Q: The target is a type II toxin-antitoxin mRNA interferase toxin of the RelE/StbE family, from Pseudobdellovibrionaceae, possibly just one domain of it.

Target sequence: MWDVFEKKSAVKNIDKLPPSILEKYEFWKSVVQVSGTEGLKAFSGFKDHALKGEWKGFRSSYLNDAFRVIYQIERNEVRIFVIDVNHHDYRRK

Starting nanobody, numbered sequentially along the chain: QVQLVESGGGLVQAGGSLRLSCAASGNIDNIKMMGWYRQTPGSQRELVATIFGSNLDNAGNTNYVDSVKGRFTISGDNAKNTVYLQMSSLKPEDTAVYYCNLLKRIPGSPKNEAYWGQGTQVTVSS

Modelled complex:
């Protein structure tokens, strides 16, 4: 089993998600908790991939055309950083 | 505090059908999701199908792993707190132990509380 950790800022975003997106996010978490990111390969709609540049070391999965999960893997823990629209707000400070 | 009782597994010929059942009891408030996972020896447990929330009667709130789409259907009965997995067009690669899963939200936590059934064996012979 993998642990999923949601950063404080991500928790606020999760609380505001439309119901259908929240359901998809919970599905995504269920896959990751049991099978890690390897499990995401069995669900092509997630289009899970590594990020580049400023976000090197992070990964992104699609929840739908507009919403992304941005996350990082540390040991056996998945750390959720951002759940937001596909927009320039991905930038780190 | 949650118990899951699975049934319906067995031996079936390729191309055949089986229906799995999972009845939930105990403290089942705040259910986020129920679903089915499967596992073969030496492999990680894999998610098969999910149905969200207390709306177990509505198949529109479902998700499936790519390999079972069009062949398996998850459904539920809210009155019985039971989910079903109708498996059709079974293939030898569907052979596994099938586990029922129930997730509850833990308020104020990033983690869900997970409950598992004992597993039921499905064996598909060629």
């Amino acid at each position: 089993m993998w642990d999923v950790f949601e950063k404080k800022s991500a928790v606020k975003n999760i609380d505001k998600l439309p119901p259908s997106i929240l359901e998809k996010y919970e599905f995504w978490k269920s896959v990751v908790q049991v099978s890690g990111t390897e499990g995401l390969k069995a669900f092509s709609g997630f289009k899970d991939h590594a990020l580049k540049g400023e976000w090197k070391g992070f990964r992104s999965s699609y929840l739908n055309d507009a919403f992304r999960v941005i996350y990082q893997i540390e040991r056996n823990e998945v750390r959720i950083f951002v759940i937001d629209v596909n927009h320039h707000d991905y930038r780190r400070k | 505090q949650v118990q899951l009782v699975e049934s319906g597994g067995g031996l079936v010929q390729a191309g055949g059908s089986l229906r799995l059942s999972c009845a939930a009891s105990g403290n089942i408030d705040n259910i986020k999701m129920m679903g089915w996972y499967r596992q073969t020896p030496g492999s990680q447990r894999e998610l098969v199908a999910t149905i969200f929330g207390s709306n177990l009667d509505n198949a529109g709130n479902t998700n499936y792993v790519d390999s079972v789409k069009g062949r398996f259907t998850i459904s539920g009965d809210n009155a019985k707190n039971t989910v079903y997995l109708q498996m059709s067009s079974l293939k030898p690669e569907d052979t596994a132990v099938y586990y029922c899963n129930l997730l509850k939200r833990i308020p104020g936590s990033p983690k869900n509380e997970a409950y598992w059934g004992q597993g039921t064996q499905v064996t598909v012979s060629s």

A: All structures and mutation effects here are computed predictions, not measurements.

Q: The first candidate changes the binder's CDR3, with Pro110 to Val and Asn112 to Arg. Pro110 rests on the target's Glu6 and hydrogen-bonds through its backbone to Lys29, while Asn112 hydrogen-bonds to Glu26. Which binds more tightly, the candidate or the start?

A: The candidate is predicted to, by a wide margin, and it becomes the working design. Val110 only grazes the target's Glu6 and Asp15. Arg112 forms a salt bridge with Glu26, lies against Lys29, and hydrogen-bonds to Ser30, Gln33 and the Glu26 backbone. Its long, charged side chain plausibly suits this polar stretch of helix, though the paired mutations share the credit.

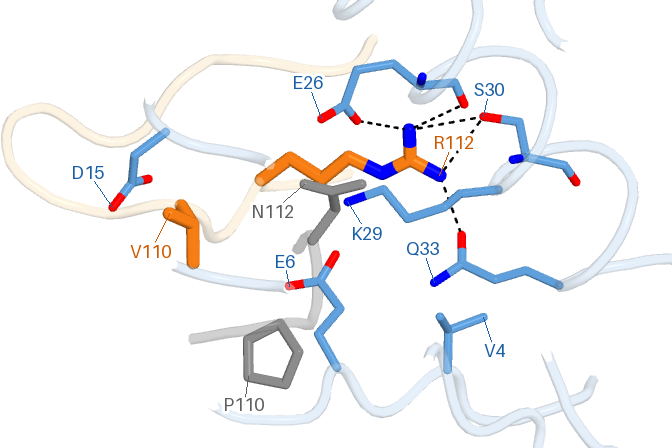
Pro110 to Val and Asn112 to Arg near the target's Glu6, Asp15, Glu26, Lys29, Ser30 and Gln33, with old side chains gray, new ones orange and target residues blue. Only one of the repeated predictions is pictured each time, with dashes for its possible hydrogen bonds; some don't hold up in repeat predictions, and the text doesn't count them.

Q: Thr50, in the binder's CDR2, sits against the target's Phe27. Does binding survive Thr50 to Val intact?

A: No, predicted binding weakens sharply, and Thr50 stays. The candidate cannot be placed reliably on the target, so there are no contacts to explain why swapping a hydroxyl for a methyl should cost so much.

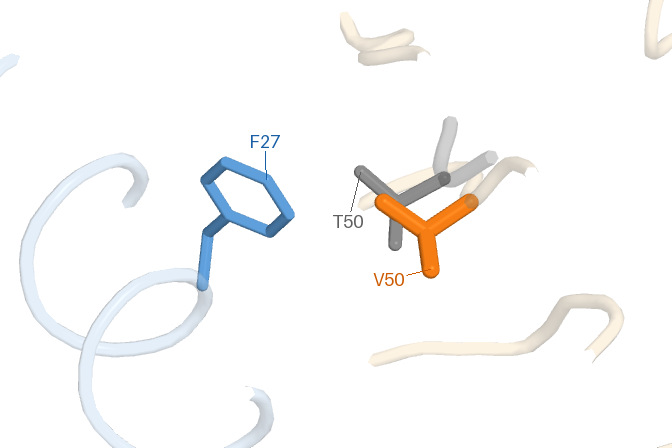
Thr50 to Val beside the target's Phe27.

Q: The binder's Asn55, also in CDR2, has no lasting contact with the target. Should Asn55 to Tyr go into affinity maturation?

A: It is optional, since predicted binding seems unaffected, and the working design keeps Asn55. Tyrosine finds no consistent partner either, which suggests this position lies outside the interface.

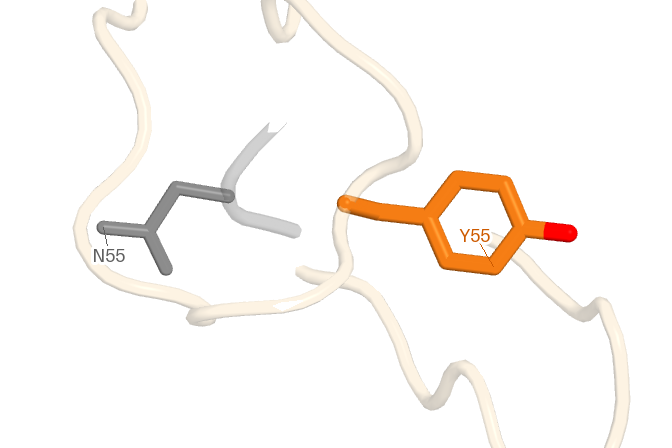
Asn55 to Tyr, with no target residue close enough to show.

Q: Now Thr50 to Val and Asn55 to Tyr come together, replacing a residue that touches the target's Phe27 and one that is out of contact. Is the pair deleterious?

A: Yes, it is predicted to weaken binding and is dropped. Val50 still meets Phe27, Tyr55 stays out of contact, and the binder's Arg45 gains a contact with the target's Val34. The earlier single mutations point toward Val50 as the cause, but the contacts offer no reason.

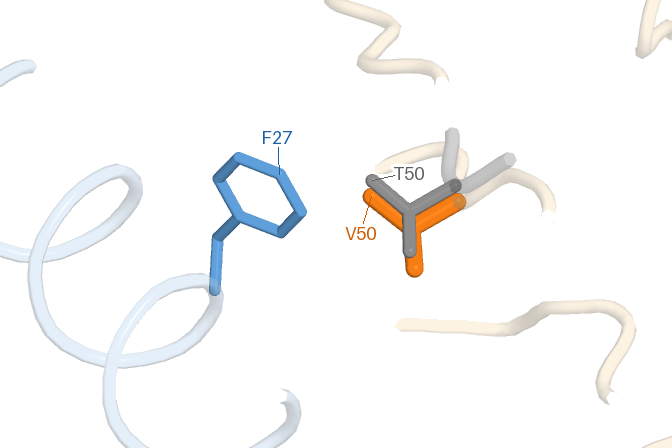
Thr50 to Val, from the double mutant, next to the target's Phe27.

Q: Met33 in the binder's CDR1 brushes the target's Glu26, Phe27 and Ser30. Which binds more tightly, the Met33 to Tyr candidate or the working design?

A: The working design is predicted to, by far, so Met33 stays. The candidate has no dependable binding pose. A rigid aromatic ring may not fit where flexible methionine can bend along the helix, but that is conjecture.

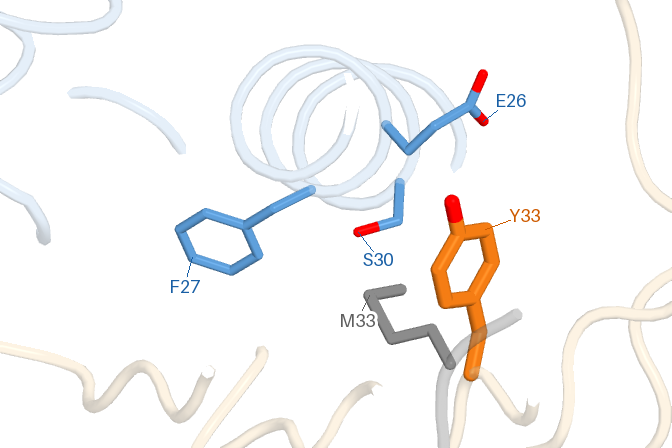
Met33 to Tyr near the target's Glu26, Phe27 and Ser30.

Q: In the binder's CDR2, Thr50 contacts the target's Phe27 and Ser54 just reaches Glu23. Does binding survive Thr50 to Ala plus Ser54 to Ala?

A: It weakens in the prediction, and neither is kept. Neither alanine holds a contact with the target. The binder's Phe52 shifts from Glu23 to Phe27, and its Lys32 loses a salt bridge with Glu26. Trimming both side chains may loosen the loop's seating, though their effects cannot be separated.

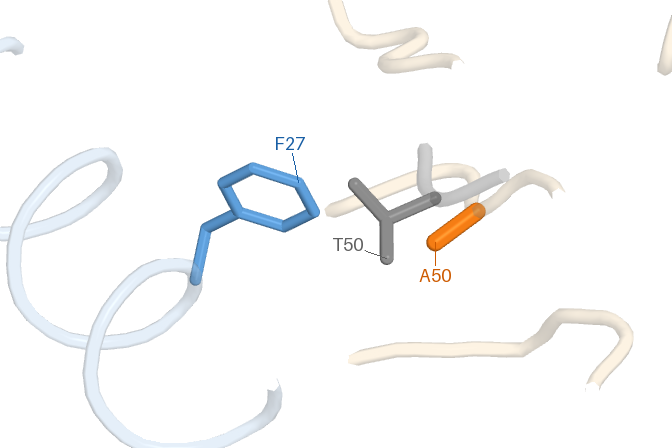
Thr50 to Ala, from the double mutant, beside the target's Phe27.

Q: The binder's Arg112 engages the target's Glu26, Lys29, Ser30 and Gln33. Should Arg112 to Thr go into affinity maturation?

A: No, it is expected to undermine binding severely, and arginine stays. Thr112 only skims Glu26. The binder's Trp116 gains a contact with the target's Val34, while its Asp66 loses one with Phe43. Threonine is probably too short for the hydrogen bonds, and it has no charge for the salt bridge.

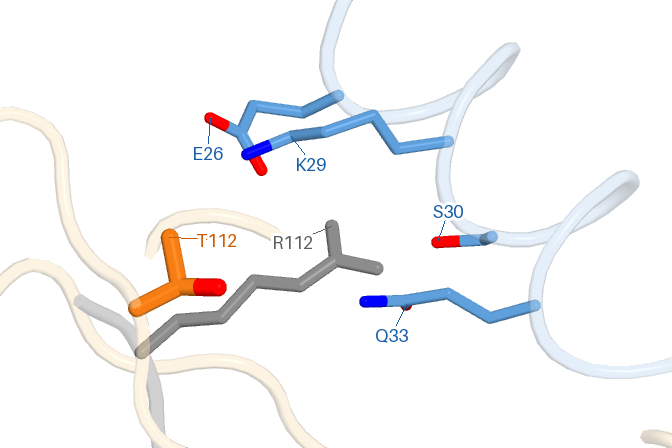
Arg112 to Thr facing the target's Glu26, Lys29, Ser30 and Gln33.

Q: Another CDR3 candidate pairs Leu103 to Ile with Arg112 to Gln. Leu103 lightly touches the target's Ser30, and Arg112 bonds to Glu26, Ser30 and Gln33. Is this deleterious?

A: Yes, strongly so in the prediction, and both are discarded. No trustworthy pose emerges. Glutamine can hydrogen-bond but lacks arginine's charge and reach, which could account for the loss, although Ile103 may also contribute.

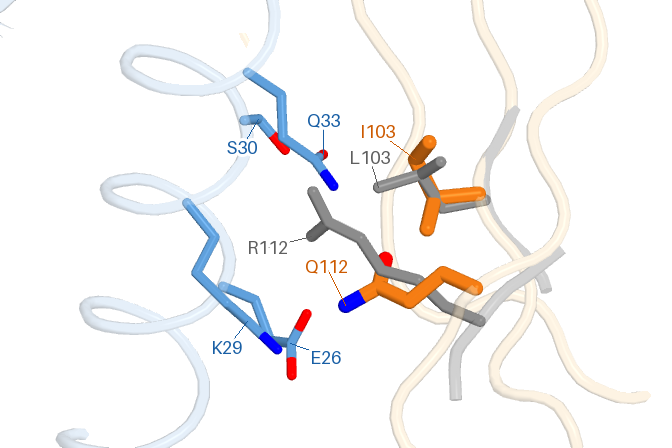
Leu103 to Ile and Arg112 to Gln, overlaid on the working design's pose near the target's Glu26, Lys29, Ser30 and Gln33.

Q: Phe52 in the binder's CDR2 lies against the target's Glu23 and Glu26. Which binds more tightly, the Phe52 to Ser candidate or the working design?

A: The candidate is predicted to, and Ser52 joins the working design. Serine hardly reaches Glu23, but the binder's Asn61 now hydrogen-bonds to that residue, and its Met33 settles against Glu26. The gain may come from these neighbors adjusting around the glutamates, more than from serine's own contact.

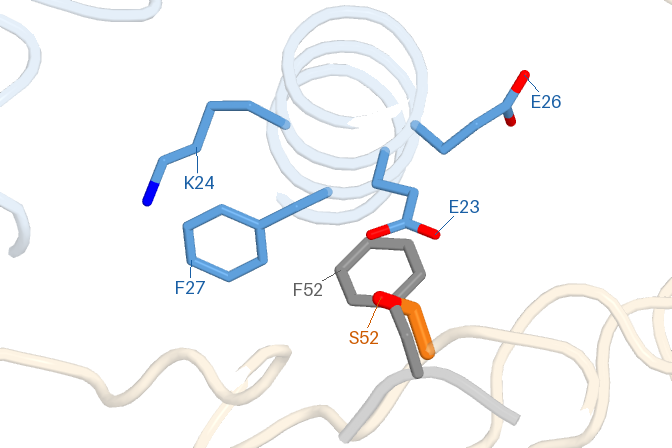
Phe52 to Ser near the target's Glu23, Lys24, Glu26 and Phe27.

Q: Does binding survive Arg112 to Pro in the binder, replacing the side chain that spans the target's Glu26, Lys29, Ser30 and Gln33?

A: No, modelled binding falls steeply, so Arg112 remains. Proline only brushes Gln33. The binder's Trp116 gains Val34, but its Leu47 loses Ser30 and Val31, and its Asp66 no longer rests on Ala42. Proline cannot donate hydrogen bonds or pair with Glu26, and the disturbance seems to spread to the framework.

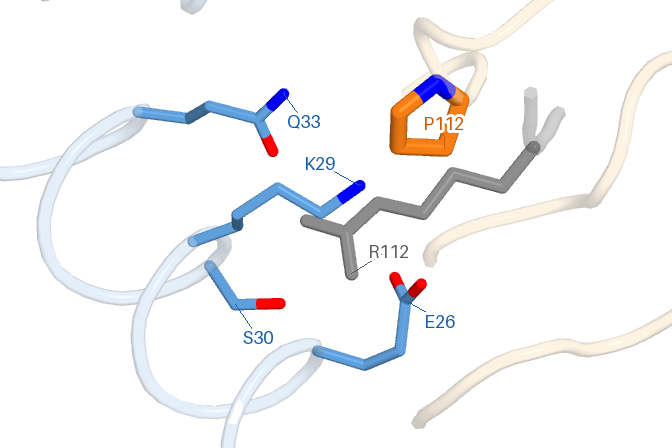
Arg112 to Pro opposite the target's Glu26, Lys29, Ser30 and Gln33.

Q: The binder's Ala114, in CDR3, makes no regular contact with the target. Should Ala114 to Asp go into affinity maturation?

A: Yes, it seems to boost predicted binding, and the working design takes it up. Asp114 just reaches the target's Gln33. The binder's Gln44 and Trp116 gain contacts with Ser35 and Val34 respectively, while its Thr50 eases away from Phe27. With so little direct contact, the benefit may come from a small shift in how the nanobody sits.

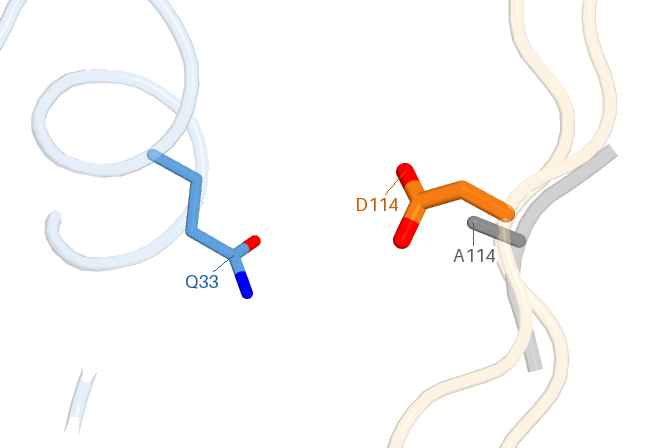
Ala114 to Asp near the target's Gln33.

Q: The binder's Thr50 now only grazes the target's Phe27, as Ser52 does Glu23. Is Thr50 to Val together with Ser52 to Phe deleterious?

A: No, the pair is predicted to be neutral, and the working design is unchanged. Val50 meets Phe27 and Phe52 again covers Glu23 and Glu26, while the binder's Met33 loses Phe27. Both residues fared worse earlier, so their effects appear to depend on the surrounding sequence.

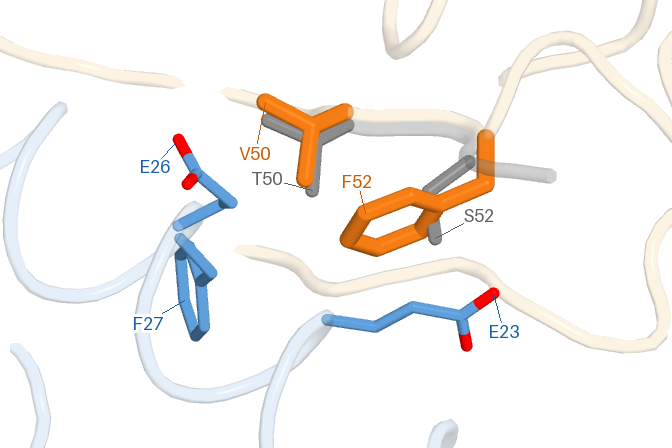
Thr50 to Val and Ser52 to Phe beside the target's Glu23, Glu26 and Phe27.

Q: Val110 in the binder's CDR3 now rests on the target's Val11. Which binds more tightly, the Val110 to Phe candidate or the working design?

A: Neither, as they look equivalent in the prediction, and Val110 stays. The ring extends across Val11, Ile14 and Asp15, while the binder's Gln44 loses Ser35. This patch seems to have room for a larger hydrophobic group without rewarding it.

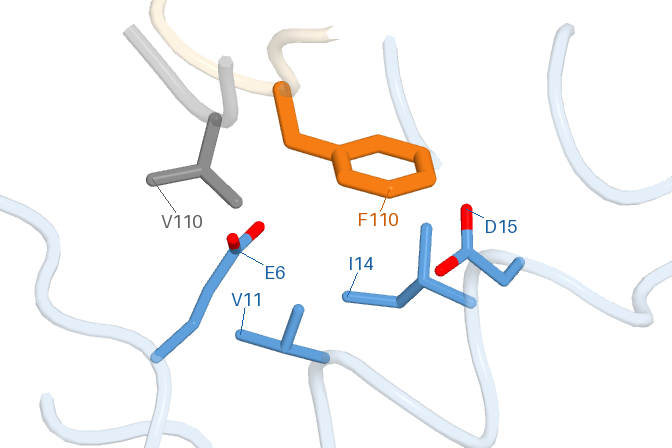
Val110 to Phe near the target's Glu6, Val11, Ile14 and Asp15.

Q: With Ser52 and Asp114 in place, the binder's Thr50 is at the edge of contact with the target's Phe27. Does binding survive Thr50 to Val alone here?

A: Yes, it is predicted to stay intact, though without a gain, so threonine is kept. Val50 sits against Phe27, the binder's Ser52 closes on Glu23, and its Arg112 fits closer to Ser30 and Gln33. The mutation that was so costly earlier is tolerated here, and the contacts do not show why.

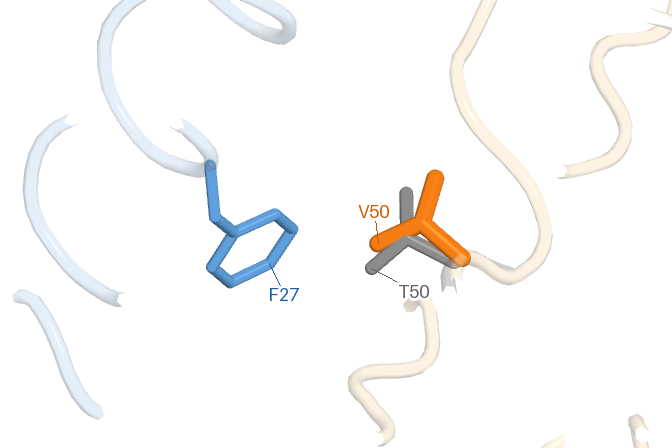
Thr50 to Val against the target's Phe27.

Q: The binder's Gly53, in CDR2, skims the target's Glu23, and its Arg112 still bonds to Glu26, Ser30 and Gln33. Should Gly53 to His with Arg112 to Tyr go into affinity maturation?

A: No, the pair seems to undermine predicted binding badly and is left out. His53 makes no lasting contact. Tyr112 hydrogen-bonds to Glu26 and, through the backbone, to Gln33, and lies against Lys29, but the salt bridge and the Ser30 bond are gone. The binder's Lys111 gains a salt bridge with Asp3, while its Leu47 loses Ser30 and Val31, among other shifts. Losing arginine's charge would fit the other results at 112, though His53 may share the blame.

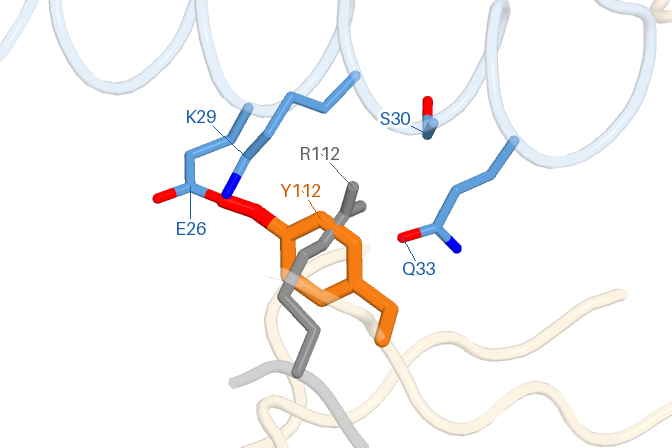
Arg112 to Tyr, from the double mutant, facing the target's Glu26, Lys29, Ser30 and Gln33.

Q: The binder's Ser52 makes only slight contact with the target's Glu23. Is Ser52 to Tyr deleterious?

A: No, it is neutral in the prediction, and serine stays. Tyr52 lies on Glu23 and Glu26. The binder's Lys32 gains a salt bridge with Glu26 and its Asn61 rests against Glu23, while its Met33 loses Phe27. These changes may offset one another, and a small residue is apparently not required here.

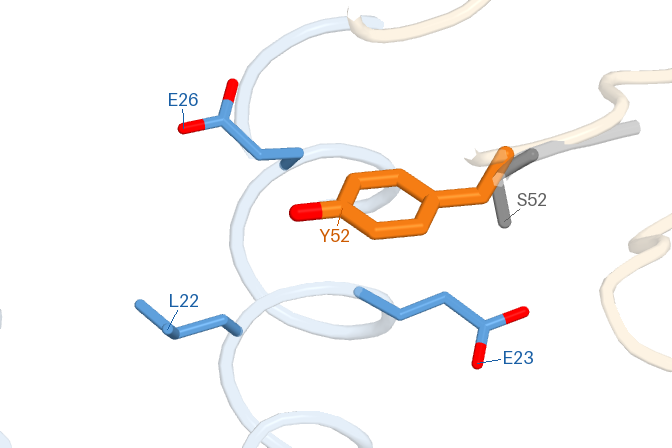
Ser52 to Tyr near the target's Leu22, Glu23 and Glu26.

Q: Which design is best overall?

A: The one carrying Phe52 to Ser, Pro110 to Val, Asn112 to Arg and Ala114 to Asp. It is predicted to bind far better than the start, with moderate confidence in the modelled interface.

Its sequence is: QVQLVESGGGLVQAGGSLRLSCAASGNIDNIKMMGWYRQTPGSQRELVATISGSNLDNAGNTNYVDSVKGRFTISGDNAKNTVYLQMSSLKPEDTAVYYCNLLKRIPGSVKREDYWGQGTQVTVSS

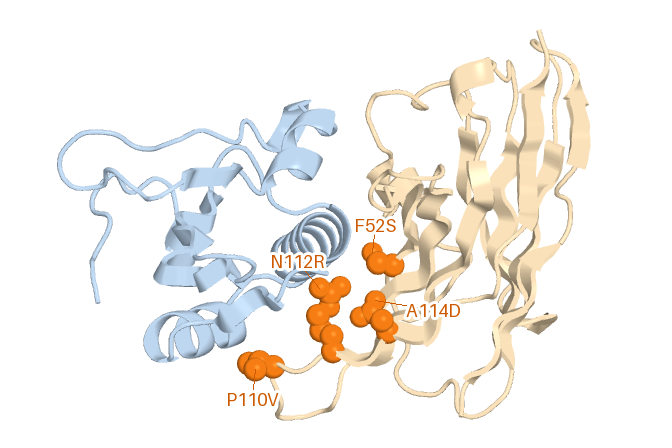
The whole final complex, with the target pale blue, the binder pale orange and side chains that differ from the start as orange spheres.

Q: What does this target want from a binder?

A: The predictions favor a long, positively charged side chain at binder position 112, where arginine pairs with the target's Glu26 and hydrogen-bonds to Ser30 and Gln33. The binder's Arg105 also pairs with Glu26.

The target's hydrophobic residues take hydrophobic partners. The binder's Met33 and Leu47 cover Phe27, its Leu47 and Val65 meet Phe43, and its Tyr37 and Trp116 meet Val34. Polar framework residues add hydrogen bonds, from the binder's Asn63 to Lys24 and from its Asp66 to Ala42 and Ser44. Of these binder positions, only 33 is tested by mutation.

The predictions also favor Asp114 and Ser52, though aromatics at 52 are tolerated once Asp114 is present. Valine and phenylalanine serve equally at 110. They argue against replacing Arg112, putting tyrosine at 33, or trimming both 50 and 54 to alanine. Threonine is the safer choice at 50, where valine is harmful or neutral depending on the rest of the binder.